Biochemist: The target is a methyltransferase domain from Gammaproteobacteria: MTTEFYYSTNISFYNEHADDLAAQYLSKSFEEVHASWLPHLNSILNPSSVKPALASHRLPEASLLANKLSEQNAKLRFLDIGAGVGRDVKYLAELDTEKQAVEVYAVEPAQGLAALGQKFTQDLNVTWLDDALPALVKVTSLDSRFDLTLLSAIWMHIPIQERADSIRTLAKLLAPNGKLVITLRHGPCNDERQMFQVSDKELECLAESVGLTVIDTTANETDKLGRAEVYWQTLVLVHASVSTASMRSLGE

The starting design is a 65-residue minibinder: MPTEEDLDELRRRMREVGEYNRRYGLRYDEDDYVRVVADIVNEMGLDIESVADYLEELVELARAA

The two are predicted to dock like this:
């Protein structure tokens, strides 16, 4: 089966069932679903160093580069791949405040879900993109790096032969201090959706091949929608060269 | 104020980032490298203002690697 066939089949399912899926997905809060990695999000929002101030109050004497540092620290970019109906996107976009600018980019190829999500987030700083792994052509054309990339319930839809290219694309889009969060769905699918087996060990090996390292793996979590045979893991990945992941968050 | 040892560590760390990026085909622009400098300086417990005069050199070390 080709990538186009799997996209067509799953996208048709998601579009056909968009309203029912929206009700199901929105029945659980972001915090409820993502509790296990929420400390990593908080670390992005509140770096361990209190006030890593730039020389912005001395702009006439600061270099152009120092001024760029002040600008970068004022804005975070978040990417949600497979944004669905926008539950997670809405939460992330609402983190945008006067003190901390946040831009959210929502990738959703299923237009039925995306239409609901666009309406749900219409007053928020969210850019919706019809795009897909492994290439993420539209995301890549933005020439942006992301401080958080979230793949919630997406990895099981990626055929095994496309995962290496997918993780490579994700690594290239990840900011130097960014965090890539991937949830793994284990268990059978009892409907028309095509799902492939997932493995935390496979994902860890793929990540290492592109210079990423896993800094957190959650224990198996029961399914929040009550499906008894379904369980979840969350992996948090960073660039292995990034000192912040190995030294700040681990209390070194 | 950074010591000579602090500056030597910054230079070493920036070269390592450059070598990492080349190895894995990562193409950072200037803003990306500036972000890297800020993170390393913060980890070392230094004030970013104290290294402002060295930023251009530090970024170029990573690019040259």
């Amino acid at each position: 089966m080709t990538t186009e066939f799997y996209y067509s089949t799953n996208i048709s399912f998601y579009n056909e069932h968009a309203d029912d899926l929206a009700a199901q997905y929105l029945s659980k809060s972001f915090e409820e679903v993502h509790a296990s990695w929420l400390p990593h999000l908080n670390s992005i929002l509140n770096p361990s160093s209190v006030k890593p101030a730039l020389a912005s109050h001395r702009l006439p004497e600061a270099s152009l580069l120092a001024n760029k540092l002040s600008e970068q620290n004022a804005k975070l970019r978040f990417l949600d791949i497979g944004a669905g109906v926008g539950r997670d996107v809405k939460y992330l976009a609402e983190l945008d405040t006067e003190k901390q600018a946040v831009e959210v980019y929502a990738v959703e190829p299923a237009q039925g879900l995306a239409a609901l999500g666009q309406k749900f987030t219409q007053d928020l700083n969210v850019t919706w993109l019809d795009d897909a792994l492994p290439a993420l052509v539209k995301v890549t054309s933005l020439d942006s790096r992301f401080d958080l990339t979230l793949l919630s319930a997406i990895w099981m839809h990626i055929p095994i032969q496309e995962r290496a290219d997918s993780i490579r694309t994700l690594a290239k889009l990840l900011a130097p201090n960014g965090k890539l969060v991937i949830t793994l769905r284990h268990g059978p699918c009892n409907d028309e959706r095509q799902m492939f087996q997932v493995s935390d060990k496979e994902l860890e090996c793929l990540a290492e091949s592109v210079g990423l390292t896993v800094i957190d793996t959650t224990a198996n979590e029961t399914d929040k929608l009550g499906r008894a045979e379904v369980y979840w893991q969350t992996l948090v990945l960073v660039h292995a060269s990034v000192s912040t992941a190995s030294m700040r968050s681990l209390g070194e | 104020m950074p010591t000579e040892e602090d500056l030597d560590e910054l230079r070493r760390r920036m070269r390592e980032v450059g070598e990492y990026n080349r190895r894995y085909g990562l193409r950072y622009d200037e803003d990306d490298y500036v972000r890297v400098v800020a993170d390393i300086v913060n980890e070392m417990g230094l004030d970013i203002e104290s290294v402002a005069d060295y930023l251009e050199e530090l970024v170029e070390l990573a690019r040259a690697a």

Where do they meet?

Structural biologist: The target offers a hydrophobic helical patch at Leu65 and Leu69, charges at Lys68, Arg145 and Asp147, a loop at Pro176 and Asn177, and a surface around Gly211 and His239. All structures and binding effects here are computed, not measured.

Biochemist: Round one changes binder leucine 26 to isoleucine and glutamate 30 to proline. Leu26, in a loop, rests against target Lys172; Glu30, in helix 2, touches target Leu65 and pairs with Lys68. What happens to affinity?

Structural biologist: It is predicted to fall, and no reliable pose emerges. Proline gives up the charge and isoleucine branches nearer the backbone, so either could be responsible. Our template, the best design so far, remains the starting one.

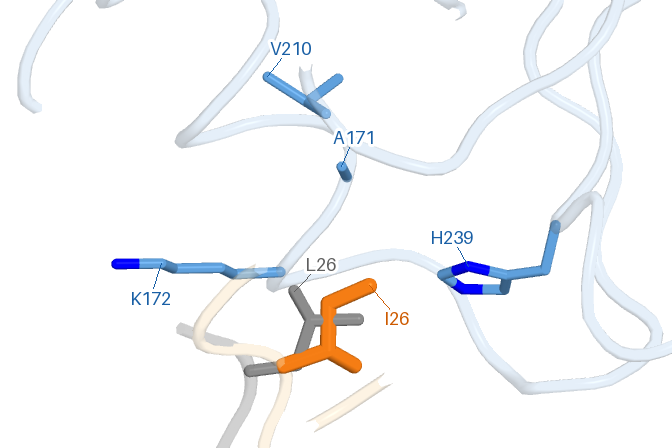
Leucine 26 to isoleucine near target Lys172 and His239, with the old side chain gray, the new one orange and target residues blue. Only one of the repeated predictions is pictured each time, with dashes for its possible hydrogen bonds; a bond that most other predictions lack is treated as absent in the text.

Biochemist: Next come arginine 13 to tyrosine and glycine 25 to aspartate. Arg13, in helix 1, hydrogen-bonds to target Ser243; the loop's Gly25 grazes target Lys172. Does this hurt binding?

Structural biologist: Yes, badly, in the prediction. The binder has no dependable placement. Losing the hydrogen bond or glycine's flexibility might explain it.

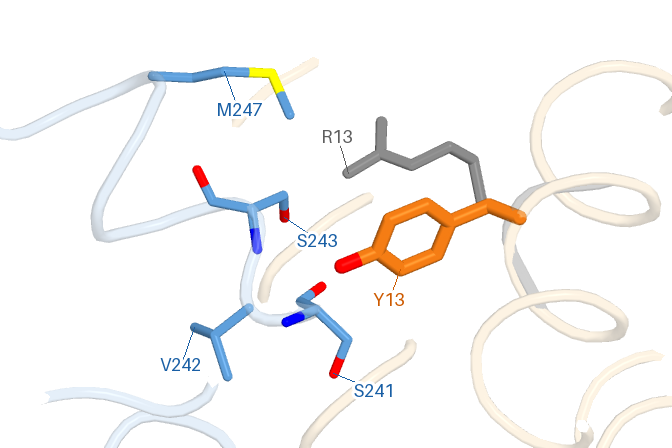
Arginine 13 to tyrosine, overlaid on the earlier pose, near target Ser243 and Met247.

Biochemist: Binder Asn42 in helix 2 and Glu49 in helix 3 hydrogen-bond to target Ser49 and His57, respectively. After asparagine 42 to lysine and glutamate 49 to serine, how does it compare with the template?

Structural biologist: Its predicted binding is far worse, and its pose uncertain. Both polar contacts may be disrupted, but their shares cannot be separated.

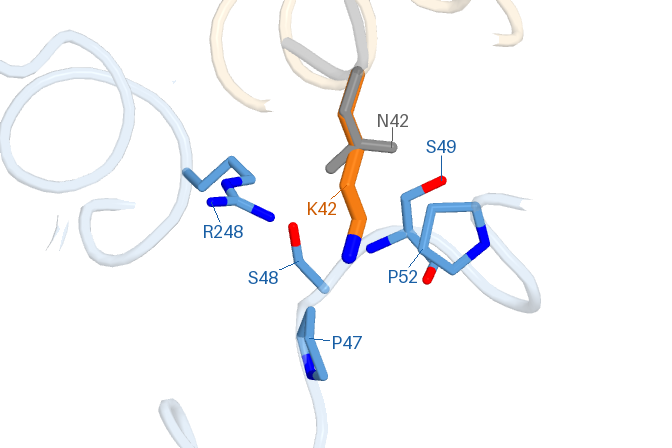
Asparagine 42 to lysine, overlaid on the earlier pose, near target Ser49 and Arg248.

Biochemist: Arg35, in binder helix 2, forms a salt bridge with target Asp147 and hydrogen bonds with Gln72 and Asn177. Does arginine 35 to glutamine make a weaker or stronger partner?

Structural biologist: Much weaker, the model suggests, with no convincing pose. Glutamine is shorter and neutral, so arginine's reach and charge probably matter.

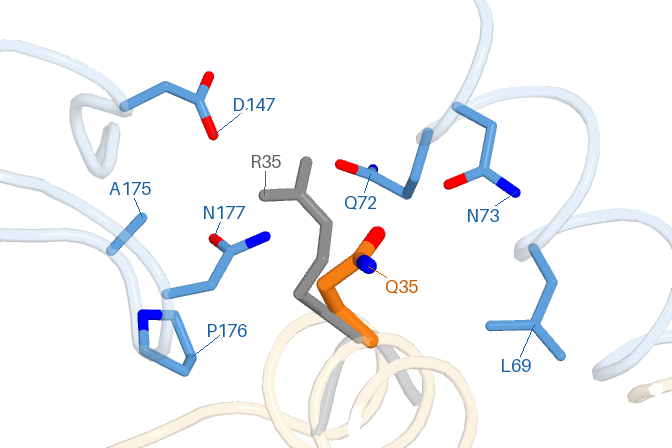
Arginine 35 to glutamine, overlaid on the earlier pose, near target Gln72, Asp147 and Asn177.

Biochemist: Binder Tyr20, in helix 1, lies against target Gly211, His239 and Ser241, hydrogen-bonding to the first two. Binder Ala38 just brushes target Leu69. Would tyrosine 20 to asparagine with alanine 38 to aspartate be a gain or a loss?

Structural biologist: A large predicted loss, leaving the pose unresolved. Asparagine presumably cannot replace the ring's packing, and aspartate may sit poorly beside leucine.

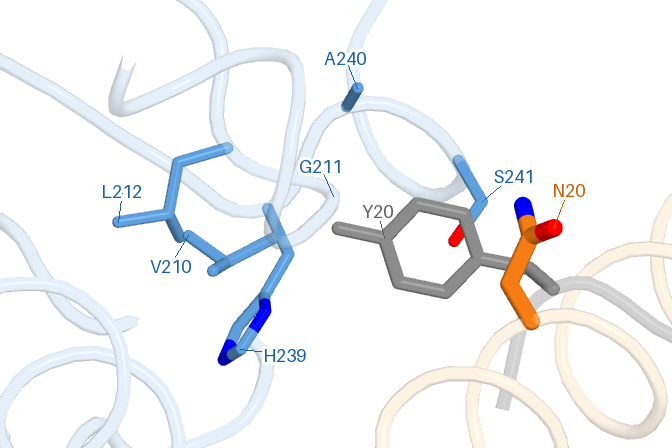
Tyrosine 20 to asparagine near target Gly211, His239 and Ser241.

Biochemist: Arginine 13 to tyrosine returns, with tyrosine 24 to asparagine. In helix 1, Arg13 bonds to target Ser243 and Tyr24 covers target Ser209, Val210 and Gly211. What does that do to affinity?

Structural biologist: It sharply reduces predicted affinity, with no trustworthy pose. Lost aromatic packing is plausible, though Tyr13 also appears in round two's setback.

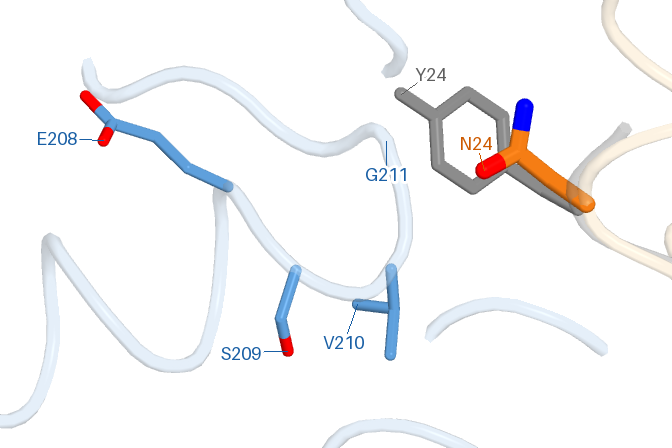
Tyrosine 24 to asparagine, overlaid on the earlier pose, near target Ser209, Val210 and Gly211.

Biochemist: In helix 2, Ala38 hardly reaches target Leu69. Does alanine 38 to lysine hurt?

Structural biologist: No, it is predicted to help. Lysine lies against target Leu69 and hydrogen-bonds to the Glu71 backbone, while binder Asp32 gains contact with target Pro176. A long hydrocarbon stem with a polar tip seems to suit this spot. This becomes the template.

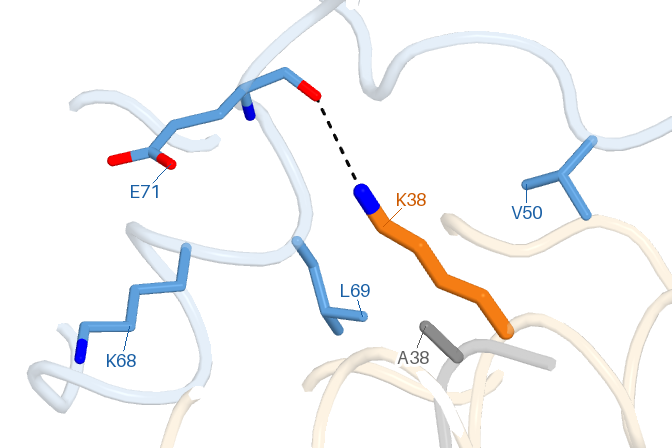
Alanine 38 to lysine near target Leu69 and Glu71.

Biochemist: The binder loop's Arg27 bonds through its backbone to target Arg145, and binder Asn42 now touches target Val50. Following arginine 27 to glycine and asparagine 42 to leucine, how does binding compare?

Structural biologist: It is computed to beat the template, so both mutations carry forward. Gly27 keeps the backbone bond and binder Leu26 adds another to target Arg145, although binder Asp32 leaves target Pro176. Leu42 only skims the target. Glycine may relax the loop or relieve repulsion between arginines, but neither mutation is isolated.

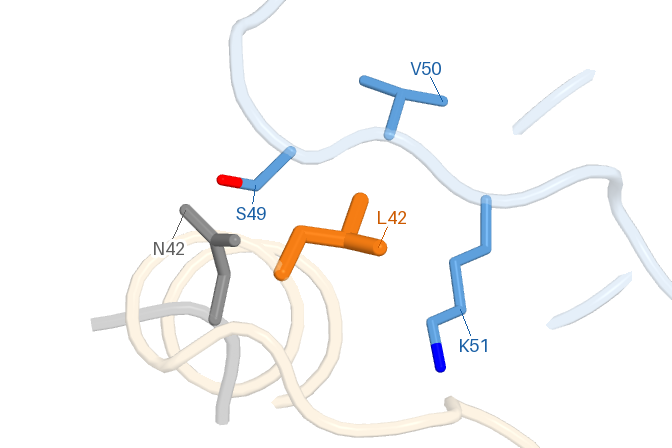
Asparagine 42 to leucine near target Ser49, Val50 and Lys51.

Biochemist: Binder Glu49 now has no consistent target contact. Is the glutamate 49 to phenylalanine variant weaker or stronger?

Structural biologist: Apparently neither, as modelled. The ring meets target Leu59 and Ser70, but binder Ile48 loses target Leu69, perhaps cancelling the benefit. The template stays.

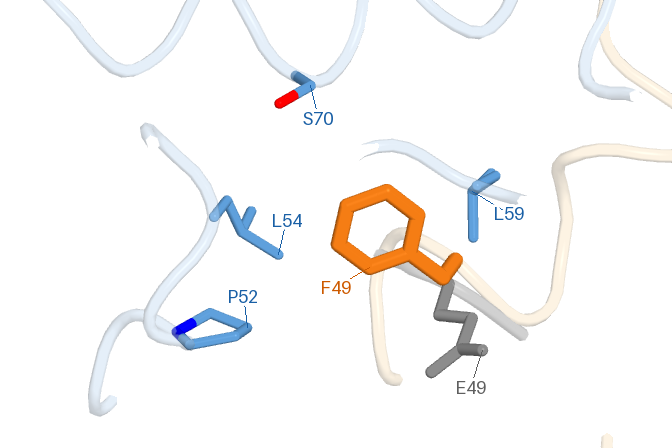
Glutamate 49 to phenylalanine near target Leu59 and Ser70.

Biochemist: Binder Lys38 currently leans on target Leu69 and Gln72. Would reverting lysine 38 to alanine be a gain or a loss?

Structural biologist: Neither, by prediction. Alanine still touches target Leu69, and binder Arg13 and Val34 pick up target Met247 and Leu65, respectively. Lysine's earlier advantage seems to depend on context, though it stays in the template.

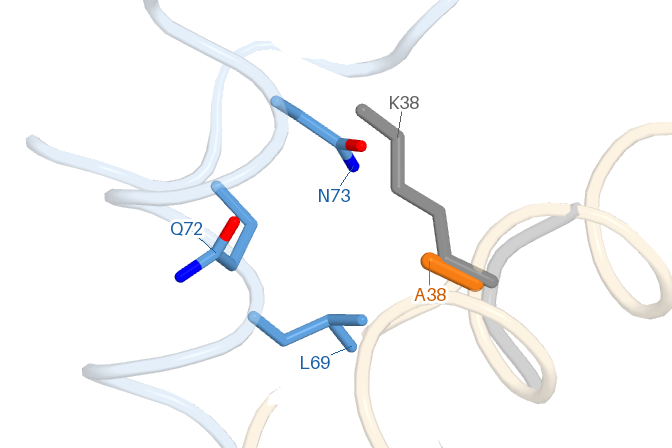
Lysine 38 to alanine near target Leu69 and Gln72.

Biochemist: Now aspartate 39 to asparagine and tyrosine 54 to glutamate. Asp39, in helix 2, touches target Asn177; Tyr54, in helix 3, has no lasting target contact. What happens to affinity?

Structural biologist: Predicted affinity rises, and both join the template. Asn39 keeps the same partner and Glu54 finds none. Binder Val34 gains target Leu65 while binder Lys38 loses target Leu69. These contacts don't explain the improvement.

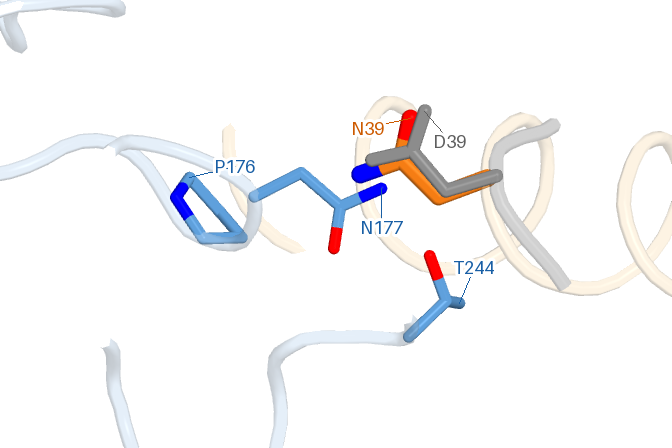
Aspartate 39 to asparagine near target Pro176 and Asn177.

Biochemist: Binder Gly27 bonds to target Arg145, while binder Arg35 pairs with target Asp147 and rests on Pro176. Do glycine 27 to arginine and arginine 35 to tyrosine hurt?

Structural biologist: Yes, predicted binding suffers greatly. Arg27 keeps the backbone bond, but Tyr35 touches target Asn177 with no salt bridge. The binder shifts, its Val17 and Tyr20 leave target Val242, and its Leu26 loses the bond to target Arg145. Both mutations may contribute, and neither is kept.

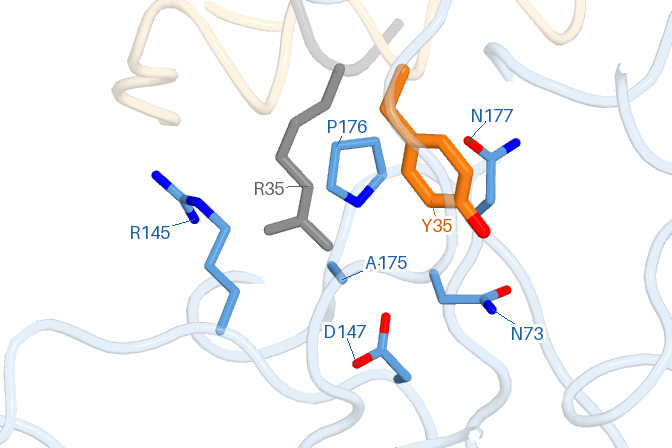
Arginine 35 to tyrosine near target Asp147, Pro176 and Asn177.

Biochemist: Glu43, in binder helix 2, touches target Thr244. Following glutamate 43 to alanine, how does it compare with the template?

Structural biologist: It is expected to bind comparably. Alanine keeps that contact, suggesting the carboxylate adds little. The template is unchanged.

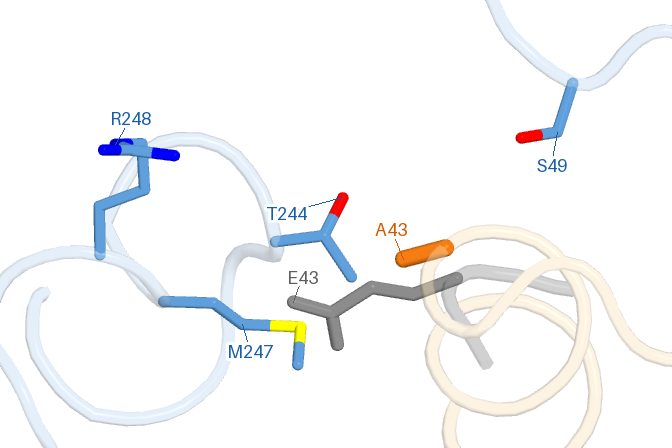
Glutamate 43 to alanine near target Thr244.

Biochemist: This round repeats arginine 35 to glutamine on the current template, where the arginine meets target Asp147 and Pro176. Weaker or stronger?

Structural biologist: Again much weaker in the model. Gln35 holds no stable contact, and binder Val34 loses target Leu65 and Leu69. Binder Lys38 gains contacts with target Lys68 and Leu69, apparently too little to replace the salt bridge.

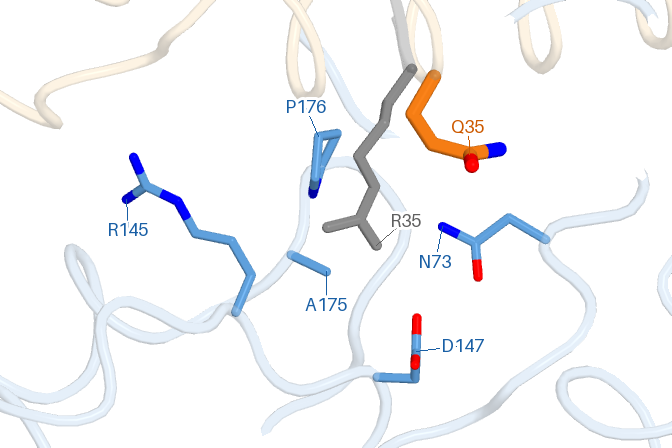
Arginine 35 to glutamine near target Asp147 and Pro176.

Biochemist: Binder Leu26 touches target Lys172 and His239, its backbone bonding to Arg145. Val34, in binder helix 2, nestles among target Leu65, Lys68 and Leu69. Would leucine 26 to aspartate with valine 34 to aspartate be a gain or a loss?

Structural biologist: A heavy predicted loss, with no credible pose. Burying carboxylates where hydrocarbon sat is probably costly, even with lysines nearby.

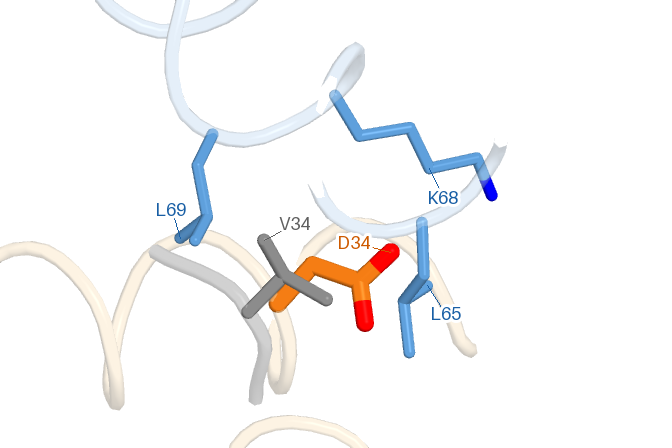
Valine 34 to aspartate, overlaid on the earlier pose, near target Leu65, Lys68 and Leu69.

Biochemist: With binder Leu26 still against target Lys172 and His239, and binder Arg35 paired with target Asp147, what do leucine 26 to glutamine and arginine 35 to tyrosine do to affinity?

Structural biologist: They reduce it, by prediction. Gln26 keeps the bond to target Arg145, touches Ala171 and His239, and bonds to the Val210 backbone. Tyr35 hydrogen-bonds to target Asp147 and covers Pro176 and Asn177. But the pose moves, shedding contacts with target Val242 and Thr244. The new hydrogen bonds seemingly cannot repay the lost packing and charge pair.

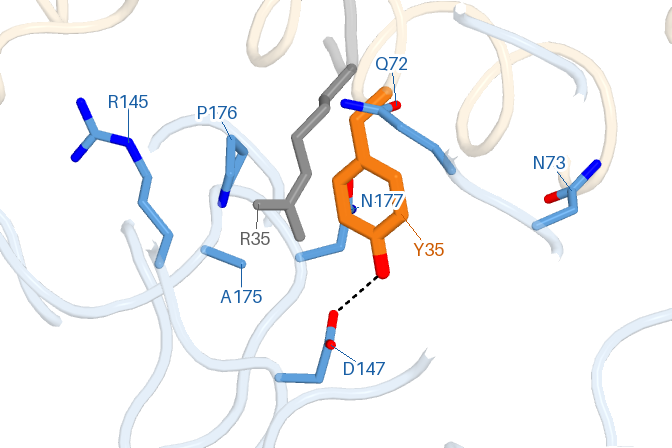
Arginine 35 to tyrosine near target Gln72, Asp147, Pro176 and Asn177.

Biochemist: Which design is best overall?

Structural biologist: The template from round eleven: MPTEEDLDELRRRMREVGEYNRRYGLGYDEDDYVRVVKNIVLEMGLDIESVADELEELVELARAA

It carries Gly27, Lys38, Asn39, Leu42 and Glu54, and is predicted to bind far better than the start, with a confidently modelled interface.

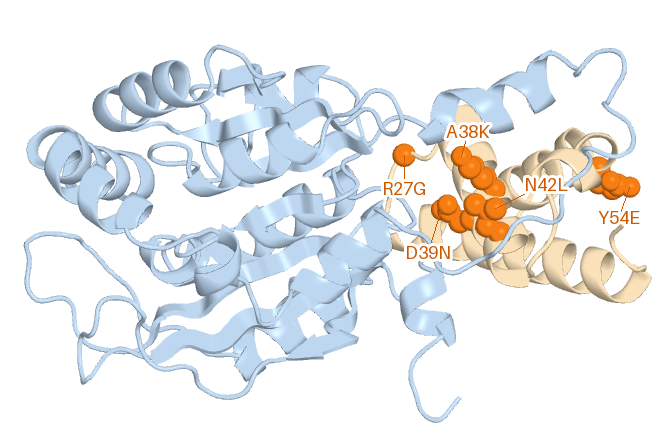
The final complex, with the target pale blue, the binder pale orange and side chains that differ from the start as orange spheres.

Biochemist: What does this target want from a binder?

Structural biologist: The predictions most clearly favor arginine at binder position 35, long and positive enough to pair with target Asp147. They also favor aromatic Tyr20 and Tyr24 around target Gly211, hydrophobic Leu26 against target Lys172 and His239, and Val34 on the target's leucine patch, though that evidence comes from paired mutations. The best binder keeps acidic Glu30 and Asp31 facing target Lys68, while its Asp32 and the backbone of its loop at Leu26 and Gly27 hold target Arg145.

Binder positions 38, 43 and 49 appear more forgiving. The predictions argue against removing the charge at 35, shrinking the two tyrosines or putting acids at 26 and 34, and extra contacts alone are no assurance of better predicted binding.